The starting design is a 126-residue nanobody modelled against an ABM domain-containing protein from Hyphomicrobiales, with its CDR3 loop lying across the target's helices and strands. Every structure here is a prediction, and every verdict on binding is drawn from those predictions, not from measurement.

Target sequence: MRGPKGARQSRGRPAMKRHLIRYKMKPERADENERLIQAVFQELRDKLPDGVRYLTLRAADGTFIHLVETQTDAHSDSITGLATFKAFQSGFGDRCSEPPQRDEMAVIGSYRMLDA

Starting nanobody: QVQLQESGGGLVQPGGSLRLSCAASGFTFSYYAMYWVRQAPEKGLEWVSTISASGNTIYYKDSVKGRFTVSRDNAKNTLYLQMNSLKPEDAAQYYCAKDWFGFSISEGIDLDGLYRGQGTQVTVSS

Backbone model:
Amino acid sequence: MRGPKGARQSRGRPAMKRHLIRYKMKPERADENERLIQAVFQELRDKLPDGVRYLTLRAADGTFIHLVETQTDAHSDSITGLATFKAFQSGFGDRCSEPPQRDEMAVIGSYRMLDA
Amino acid sequence: QVQLQESGGGLVQPGGSLRLSCAASGFTFSYYAMYWVRQAPEKGLEWVSTISASGNTIYYKDSVKGRFTVSRDNAKNTLYLQMNSLKPEDAAQYYCAKDWFGFSISEGIDLDGLYRGQGTQVTVSS
Repeated sequence: MRGPKGARQSRGRPAMKRHLIRYKMKPERADENERLIQAVFQELRDKLPDGVRYLTLRAADGTFIHLVETQTDAHSDSITGLATFKAFQSGFGDRCSEPPQRDEMAVIGSYRMLDA
Repeated sequence: QVQLQESGGGLVQPGGSLRLSCAASGFTFSYYAMYWVRQAPEKGLEWVSTISASGNTIYYKDSVKGRFTVSRDNAKNTLYLQMNSLKPEDAAQYYCAKDWFGFSISEGIDLDGLYRGQGTQVTVSS
């Protein structure tokens, strides 16, 4: 938050809430999980919602990492309300070999991540 | 270990009220959206309500809207459901539940993918 403002919308933007979600897929289910996630990102690109940032990474060993930033709880509806996200969520636990862990994160550094 | 312990169920007459509680442990409660779901005998699970991690965003199934109020106390790791104007169709086993991602999802969530407690029975008899 920057500058002196009243209780309503301040001069600076509110700090984004940032979470990391990490899990591991059964080897035979990892490609399916990736396709489900790619569909989510295509729908996001079609709708262009504000107030969210979202990145998903896949490691060679079947680990997936989701980094999600939201301005408010309500902004996460732009992701969770997607038909493709509901498809991804359906059967998720059965696809996992290791269940997800969720942690709140602080940025300690960043340089040209993904927008060169 | 994740644990969800529901309480507060019981027998009431139509038009009566009950308040359900759910004590949560084994995870950072304030990071997770929470759910109430219910199951009547020989029926599937039915979504009732979702409350966001902060408590600022709330969704209700249409048939309970205006009669049920979900709330949470993040300092006490407790989820609540105030049920007023109870009807015979509200009779069910009520479960406190959470999604593994912690996002707020309204109607249409895959209920079999939620982690839920043992439940508490609500009986409405005329």

Residues are numbered sequentially along each chain, not by an antibody scheme. In the binder's CDR3, Trp100 rests on target Pro100, Phe101 sits among target Ile21, Tyr23, Phe88 and Phe92, and Phe103 meets target Ile21, Val68, Thr80 and Phe85. The loop continues past target Thr80, Lys86 and Gln89. CDR1 lies against target Arg102, while CDR2 hydrogen-bonds to target Asp73 and Asp77.

## Candidate 1: Ile105→Ala

Is predicted binding tighter or looser after Ile105→Ala?

Tighter. Alanine still touches target Thr80, as isoleucine does, and the backbone of binder Ser104 gains a hydrogen bond to target Ser76. The smaller side chain may let the loop settle against the helix. This candidate becomes the running best.

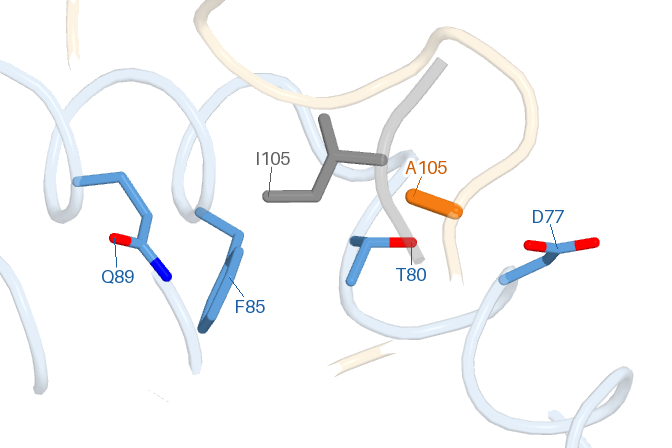
Ile105→Ala, with the old side chain in gray, the new one in orange, and target Asp77, Thr80, Phe85 and Gln89 in blue. The close-ups each come from a single predicted structure, whose polar contacts are dashed; only those that persist from model to model count as bonds in the text.

## Candidate 2: Phe101→Trp

Does Phe101→Trp make the modelled association less stable?

Yes, it does. Tryptophan keeps target Ile21, His66 and Phe88 and reaches Phe85, but loses Tyr23 and Phe92. Its larger ring seems to fit this mostly aromatic pocket less well, despite a new backbone hydrogen bond from binder Gly102 to target Arg102. Phenylalanine stays.

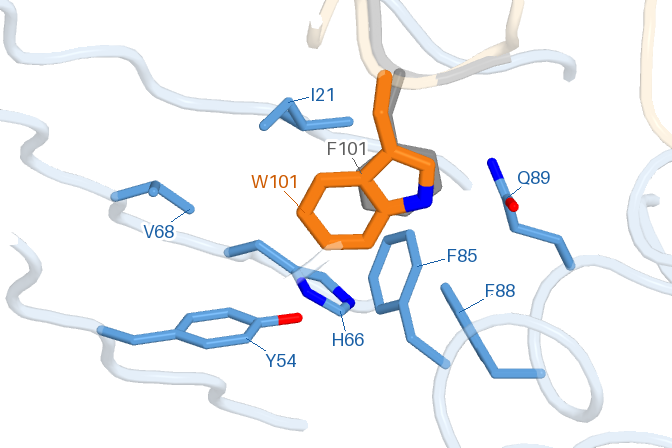
Phe101→Trp among target Ile21, His66, Phe85 and Phe88.

## Candidate 3: Phe101→Val

Does the Phe101→Val variant retain, exceed or fall short of the running best's predicted binding?

It falls far short. Phenylalanine spans target Ile21, Tyr23, His66, Phe88 and Phe92, whereas with valine the binder cannot be placed reliably. A short, branched side chain probably leaves much of the pocket empty. The swap is dropped.

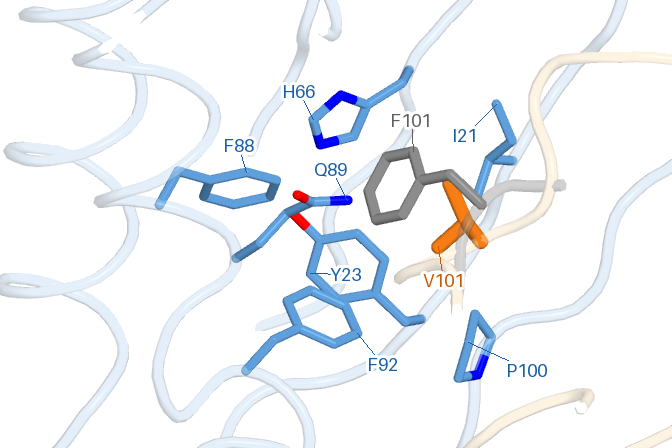
Phe101→Val with target Ile21, Tyr23, His66, Phe88 and Phe92.

## Candidate 4: Phe103→Ile

Should we expect tighter or looser binding after Phe103→Ile?

Looser. Isoleucine keeps the contacts with target Val68, Ser76 and Thr80 but loses Phe85, which binder Phe101 now touches instead. Both side chains are hydrophobic, so the ring's reach and flat shape may be what matters. The binder keeps Phe103.

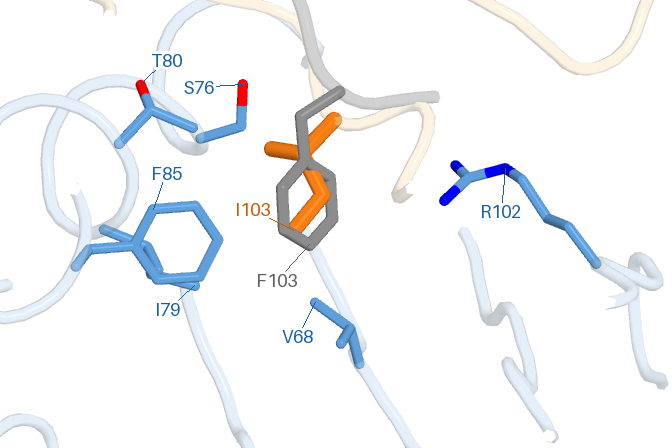
Phe103→Ile beside target Val68, Ser76, Thr80 and Phe85.

## Candidate 5: Asp110→Asn

Is the complex predicted to be less stable with Asp110→Asn?

No, more stable. Aspartate only grazes target Lys86, Gln89 and Ser90. Asparagine lies against Lys86 and hydrogen-bonds to its backbone and to Ser90. Its amide can donate hydrogen bonds, which a carboxylate cannot, and that plausibly explains the gain.

Elsewhere, binder Thr57 and Ser106 gain hydrogen bonds to target Asp73 and Asp77 respectively, while binder Tyr59 and Ser104 lose theirs to target Asp77 and Ser76. Asn110 joins Ala105 in the running best.

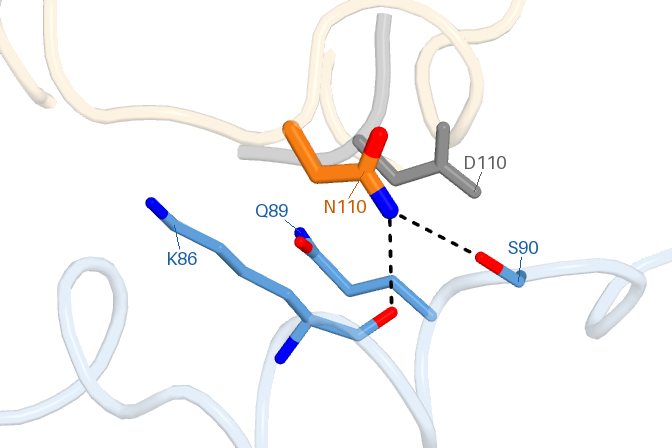
Asp110→Asn with target Lys86, Gln89 and Ser90.

## Candidate 6: Gly108→Glu

Does computed binding with Gly108→Glu match, beat or trail that of the running best?

It trails by a wide margin. Glycine's backbone hydrogen-bonds to target Lys86, but glutamate finds no lasting partner, and binder Ser52 and Thr57 lose their hold on target Asp73. Losses as far away as CDR2 suggest that the whole binder shifts. The swap is not kept here.

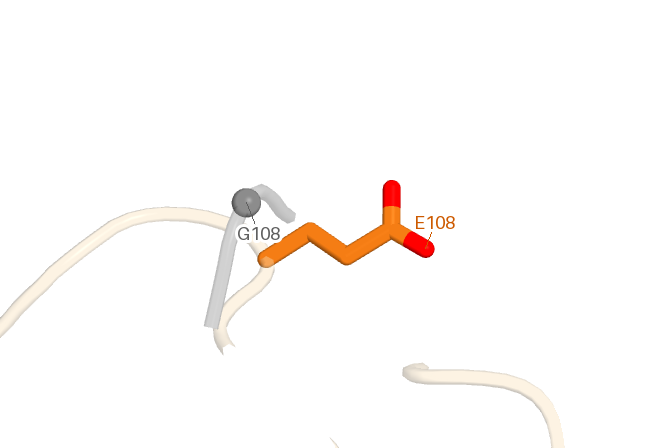
Gly108→Glu, with the old binder laid onto the new pose and no target residue near enough to draw.

## Candidate 7: Ala105→His

Does Ala105→His tighten or loosen modelled binding?

It loosens it. Histidine keeps alanine's contact with target Thr80 and adds a hydrogen bond to it, and binder Ser104 regains its bond to target Ser76. However, binder Thr57 loses its bond to target Asp73, and binder Phe103 leaves target Ile79. Bulk here may disturb the fit elsewhere. Alanine stays.

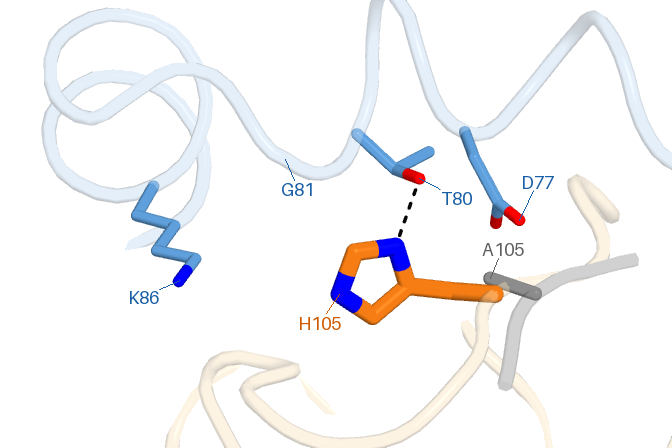
Ala105→His near target Asp77, Thr80, Gly81 and Lys86.

## Candidate 8: Asn56→Ser and Gly108→Glu

Do Asn56→Ser and Gly108→Glu together destabilize the predicted association?

Yes, it is less stable. Binder position 56 has no consistent contact with either side chain. Glutamate gives up glycine's backbone bond to target Lys86 and merely brushes target Thr80, Gly81 and Lys86. That poor engagement is a plausible cause, though the serine may also influence the result. Neither swap is kept.

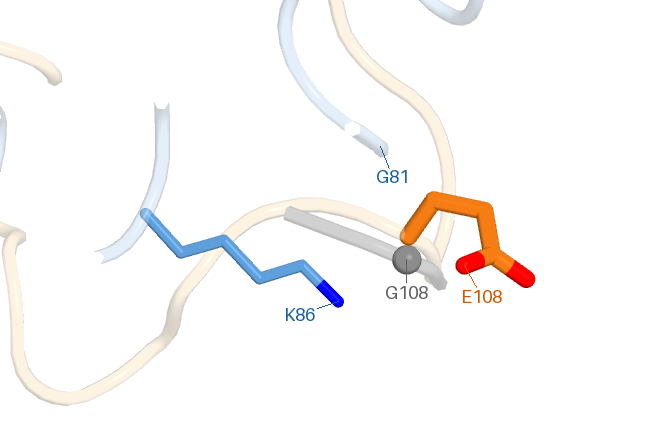
Gly108→Glu beside target Gly81 and Lys86.

## Candidate 9: Trp100→Met and Phe103→Val

With Trp100→Met and Phe103→Val, is the binder expected to retain, exceed or fall short of the running best's affinity?

It falls far short. Binder Trp100 normally covers target Phe92, Gly93 and Pro100, while binder Phe103 fills a patch including target Val68, Ile79 and Phe85. Without these rings, no dependable binding arrangement emerges. Lost hydrophobic surface is the likely reason, but the blame cannot be divided between the swaps. Both are discarded.

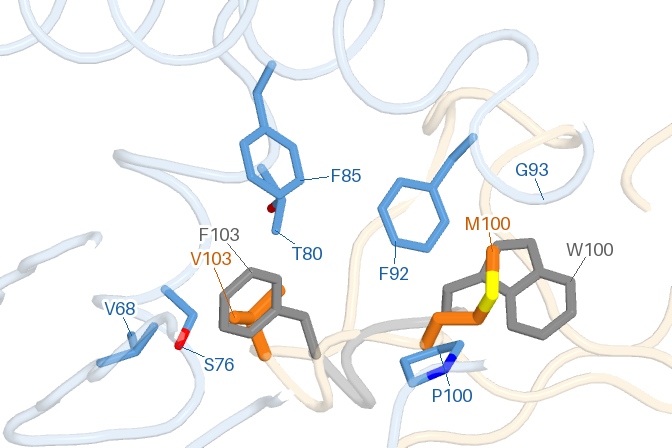
Trp100→Met and Phe103→Val with target Val68, Thr80, Phe85, Phe92 and Pro100.

## Candidate 10: Ala105→Gln

Is computed binding tighter or looser after Ala105→Gln?

Looser. Glutamine touches target Thr80 as alanine does, and binder Ser104 regains its bond to target Ser76. But binder Ser106 loses its hydrogen bonding to target Asp77, as does binder Asp99 to target Gln89. With isoleucine, histidine and glutamine all behind alanine, small size appears to suit this position. Alanine remains.

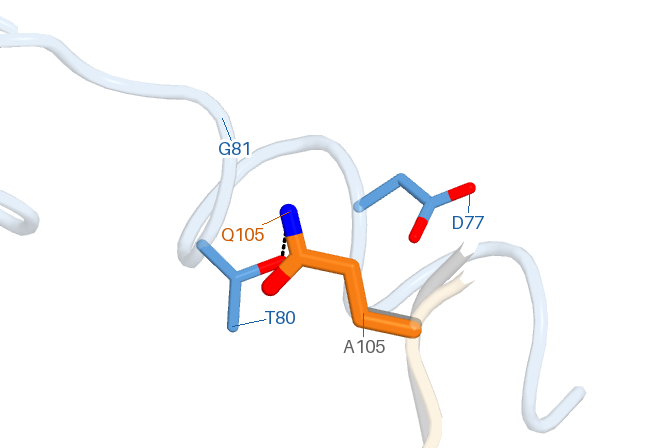
Ala105→Gln near target Asp77, Thr80 and Gly81.

## Candidate 11: Ala33→Ser and Asn110→Asp

Do Ala33→Ser and Asn110→Asp make the modelled complex less stable?

Yes, stability drops. Binder position 33 has no persistent contact before or after. Aspartate still leans on target Lys86 but lacks asparagine's hydrogen bonds to that residue's backbone and to target Ser90. Bonds from binder Asp99 to target Gln89 and binder Ser106 to target Asp77 also go. This fits the amide's advantage in candidate 5, although the serine is not tested alone. The running best stands.

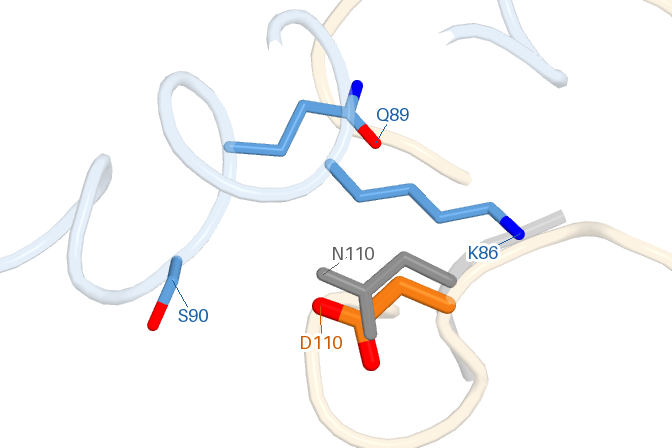
Asn110→Asp with target Lys86, Gln89 and Ser90.

## Candidate 12: Gly102→Glu and Gly108→Ser

Does the variant with Gly102→Glu and Gly108→Ser equal, surpass or lag the running best in predicted binding?

It lags far behind. Beforehand, binder Gly102 skims target Arg102 and binder Gly108 bonds to target Lys86. Afterward, the binder's position is too uncertain to read contacts from. Glutamate near an arginine looks attractive, but there may be little room between binder Phe101 and Phe103. Neither swap is isolated, so this is a guess, and both are dropped.

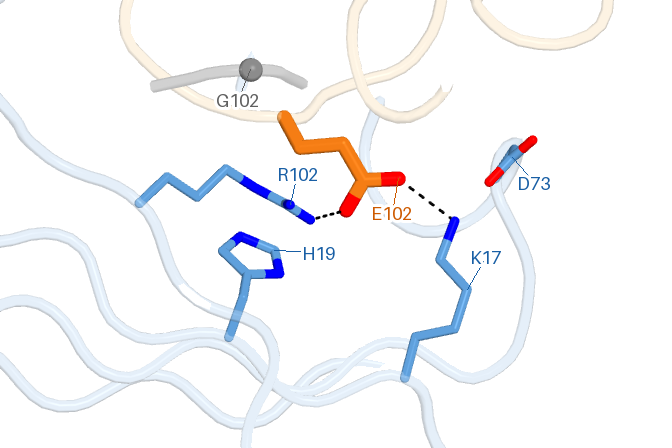
Gly102→Glu with target Lys17, His19, Asp73 and Arg102.

## Candidate 13: Tyr31→Asp and Gly108→Glu

Is binding expected to be tighter or looser after Tyr31→Asp and Gly108→Glu?

Tighter. Binder Asp31 keeps the backbone hydrogen bond to target Arg102 but gives up tyrosine's packing against target Arg102 and Asp103. Glutamate replaces glycine's backbone bond to target Lys86 with a salt bridge, rests against target Asp77, and makes backbone hydrogen bonds with target Thr80 and Gly81. Binder Asn110 also engages target Gln89.

Gly108→Glu alone does much worse on the same background, so its effect appears to depend on position 31. The contacts do not show why, and Tyr31→Asp is not tested alone. The swaps enter the running best as a pair.

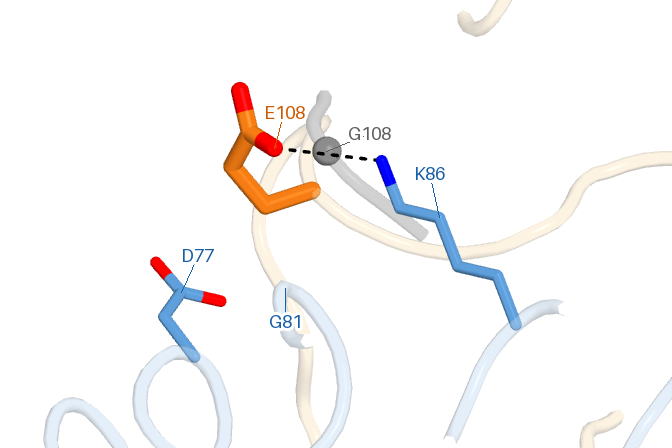
Gly108→Glu with target Asp77, Gly81 and Lys86.

## Candidate 14: Tyr32→Glu

Does Tyr32→Glu make the predicted association less stable?

Yes, much less stable. Tyrosine lies against target Arg102, whereas glutamate hardly reaches it despite the opposite charge. Binder Thr57 also leaves target Asp73 and binder Ala105 leaves target Thr80, though binder Asp112 picks up target Ser90. The ring probably gives the arginine a broad surface that charge cannot replace. Tyrosine stays.

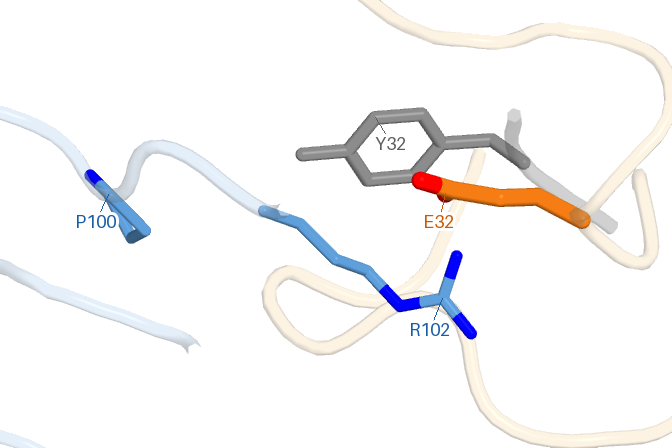
Tyr32→Glu beside target Pro100 and Arg102.

## Candidate 15: Phe101→Ile

Does the Phe101→Ile variant retain, exceed or fall short of the running best's modelled binding?

It falls far short. Phenylalanine's fit among target Ile21, Tyr23, His66, Phe88 and Phe92 gives way to a complex with no trustworthy geometry. As with valine, a branched hydrophobic group seems unable to stand in for the ring. The swap is rejected.

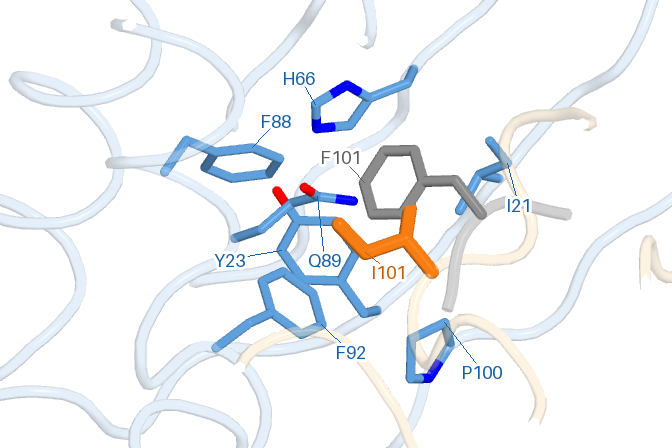
Phe101→Ile with target Ile21, Tyr23, His66, Phe88 and Phe92.

## Candidate 16: Thr57→His and Glu108→Ser

Do Thr57→His and Glu108→Ser tighten or loosen predicted binding?

They loosen it. Histidine keeps threonine's hydrogen bond to target Asp73 but not its packing. Serine hydrogen-bonds to target Asp77, Thr80 and, through its backbone, Lys86, yet cannot form glutamate's salt bridge. Binder Asn110 also loses its backbone bond to target Gln89. The missing charge pair may matter, but either swap could be responsible, and neither is kept.

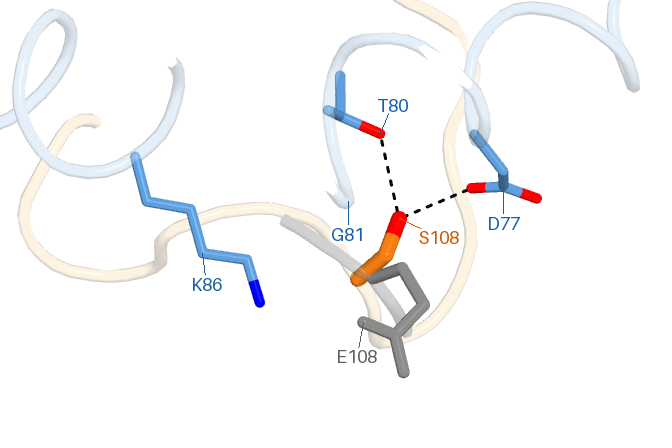
Glu108→Ser near target Asp77, Thr80, Gly81 and Lys86.

## Candidate 17: Ser104→Tyr

Is the computed association less stable after Ser104→Tyr?

Yes, it is. Tyrosine preserves serine's contact with target Asp73 and its backbone bond to target Ser76, and also reaches target Ala74. However, binder Thr57 loses both its hydrogen bond and its packing with target Asp73, suggesting that the ring crowds CDR2 away. Serine stays.

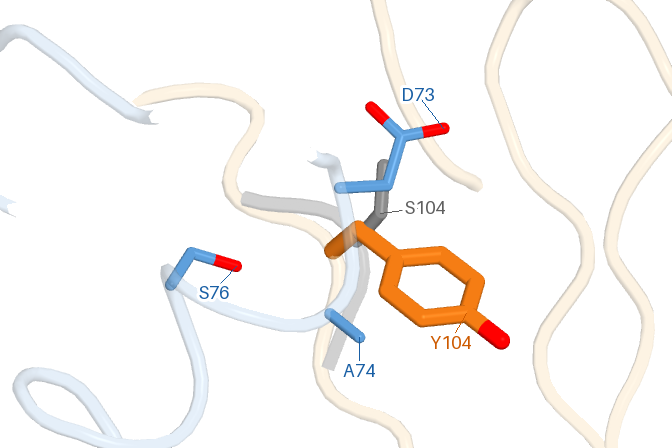
Ser104→Tyr beside target Asp73, Ala74 and Ser76.

## Candidate 18: Phe101→Tyr and Ser104→Thr

With Phe101→Tyr and Ser104→Thr, does expected binding match, beat or trail that of the running best?

It trails badly. In the running best, binder Phe101 fills the aromatic pocket and binder Ser104 meets target Asp73 and Ser76, but this candidate has no convincing placement. Burying tyrosine's hydroxyl could be costly, or threonine's branch could strain the loop, and the pair does not separate these possibilities. Both swaps are dropped.

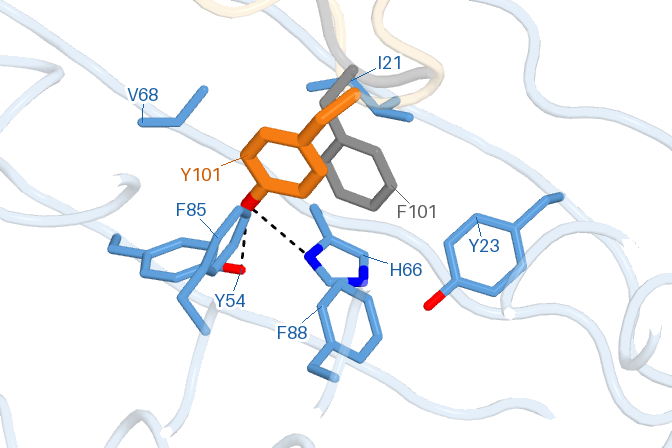
Phe101→Tyr among target Ile21, Tyr23, Tyr54, His66 and Phe88.

## The final design

The overall best is candidate 13, which carries Tyr31→Asp, Ile105→Ala, Gly108→Glu and Asp110→Asn. It is predicted to bind far better than the starting design, although confidence in its modelled interface is only moderate.

Final nanobody: QVQLQESGGGLVQPGGSLRLSCAASGFTFSDYAMYWVRQAPEKGLEWVSTISASGNTIYYKDSVKGRFTVSRDNAKNTLYLQMNSLKPEDAAQYYCAKDWFGFSASEEINLDGLYRGQGTQVTVSS

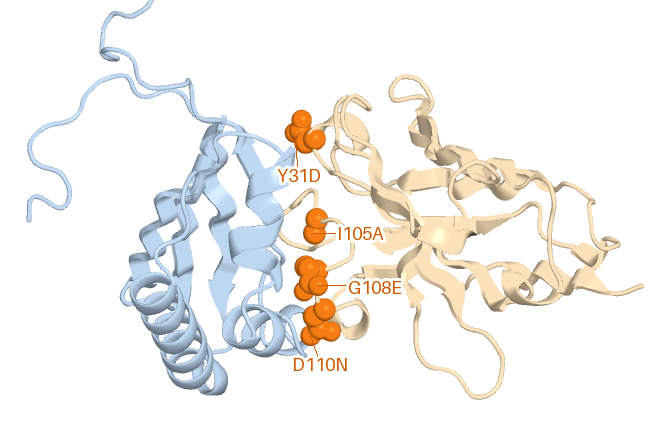
The whole final complex, with the target in pale blue, the binder in pale orange, and side chains that differ from the start as orange spheres.

## What this target wants

The predictions favor an aromatic core in CDR3. Binder Phe101 suits the pocket of target Ile21, Tyr23, His66, Phe88 and Phe92, where tryptophan does worse and valine or isoleucine far worse. Binder Phe103 covers the neighboring patch at target Val68 and Phe85, and Trp100 adds packing, though its share is never isolated. In CDR1, Tyr32 is strongly favored over glutamate against target Arg102.

Along the target's helices, the predictions favor small binder side chains at Ser104 and Ala105, and an amide at Asn110 to bond with target Lys86 and Ser90. Binder Glu108 can pair with target Lys86, but among these candidates it is favored only alongside binder Asp31.

They argue against trading the core rings for aliphatic groups, against relying on opposite charge alone, and against bulk at binder positions 104 and 105, where a new local contact can come with the loss of binder Thr57's hydrogen bond to target Asp73.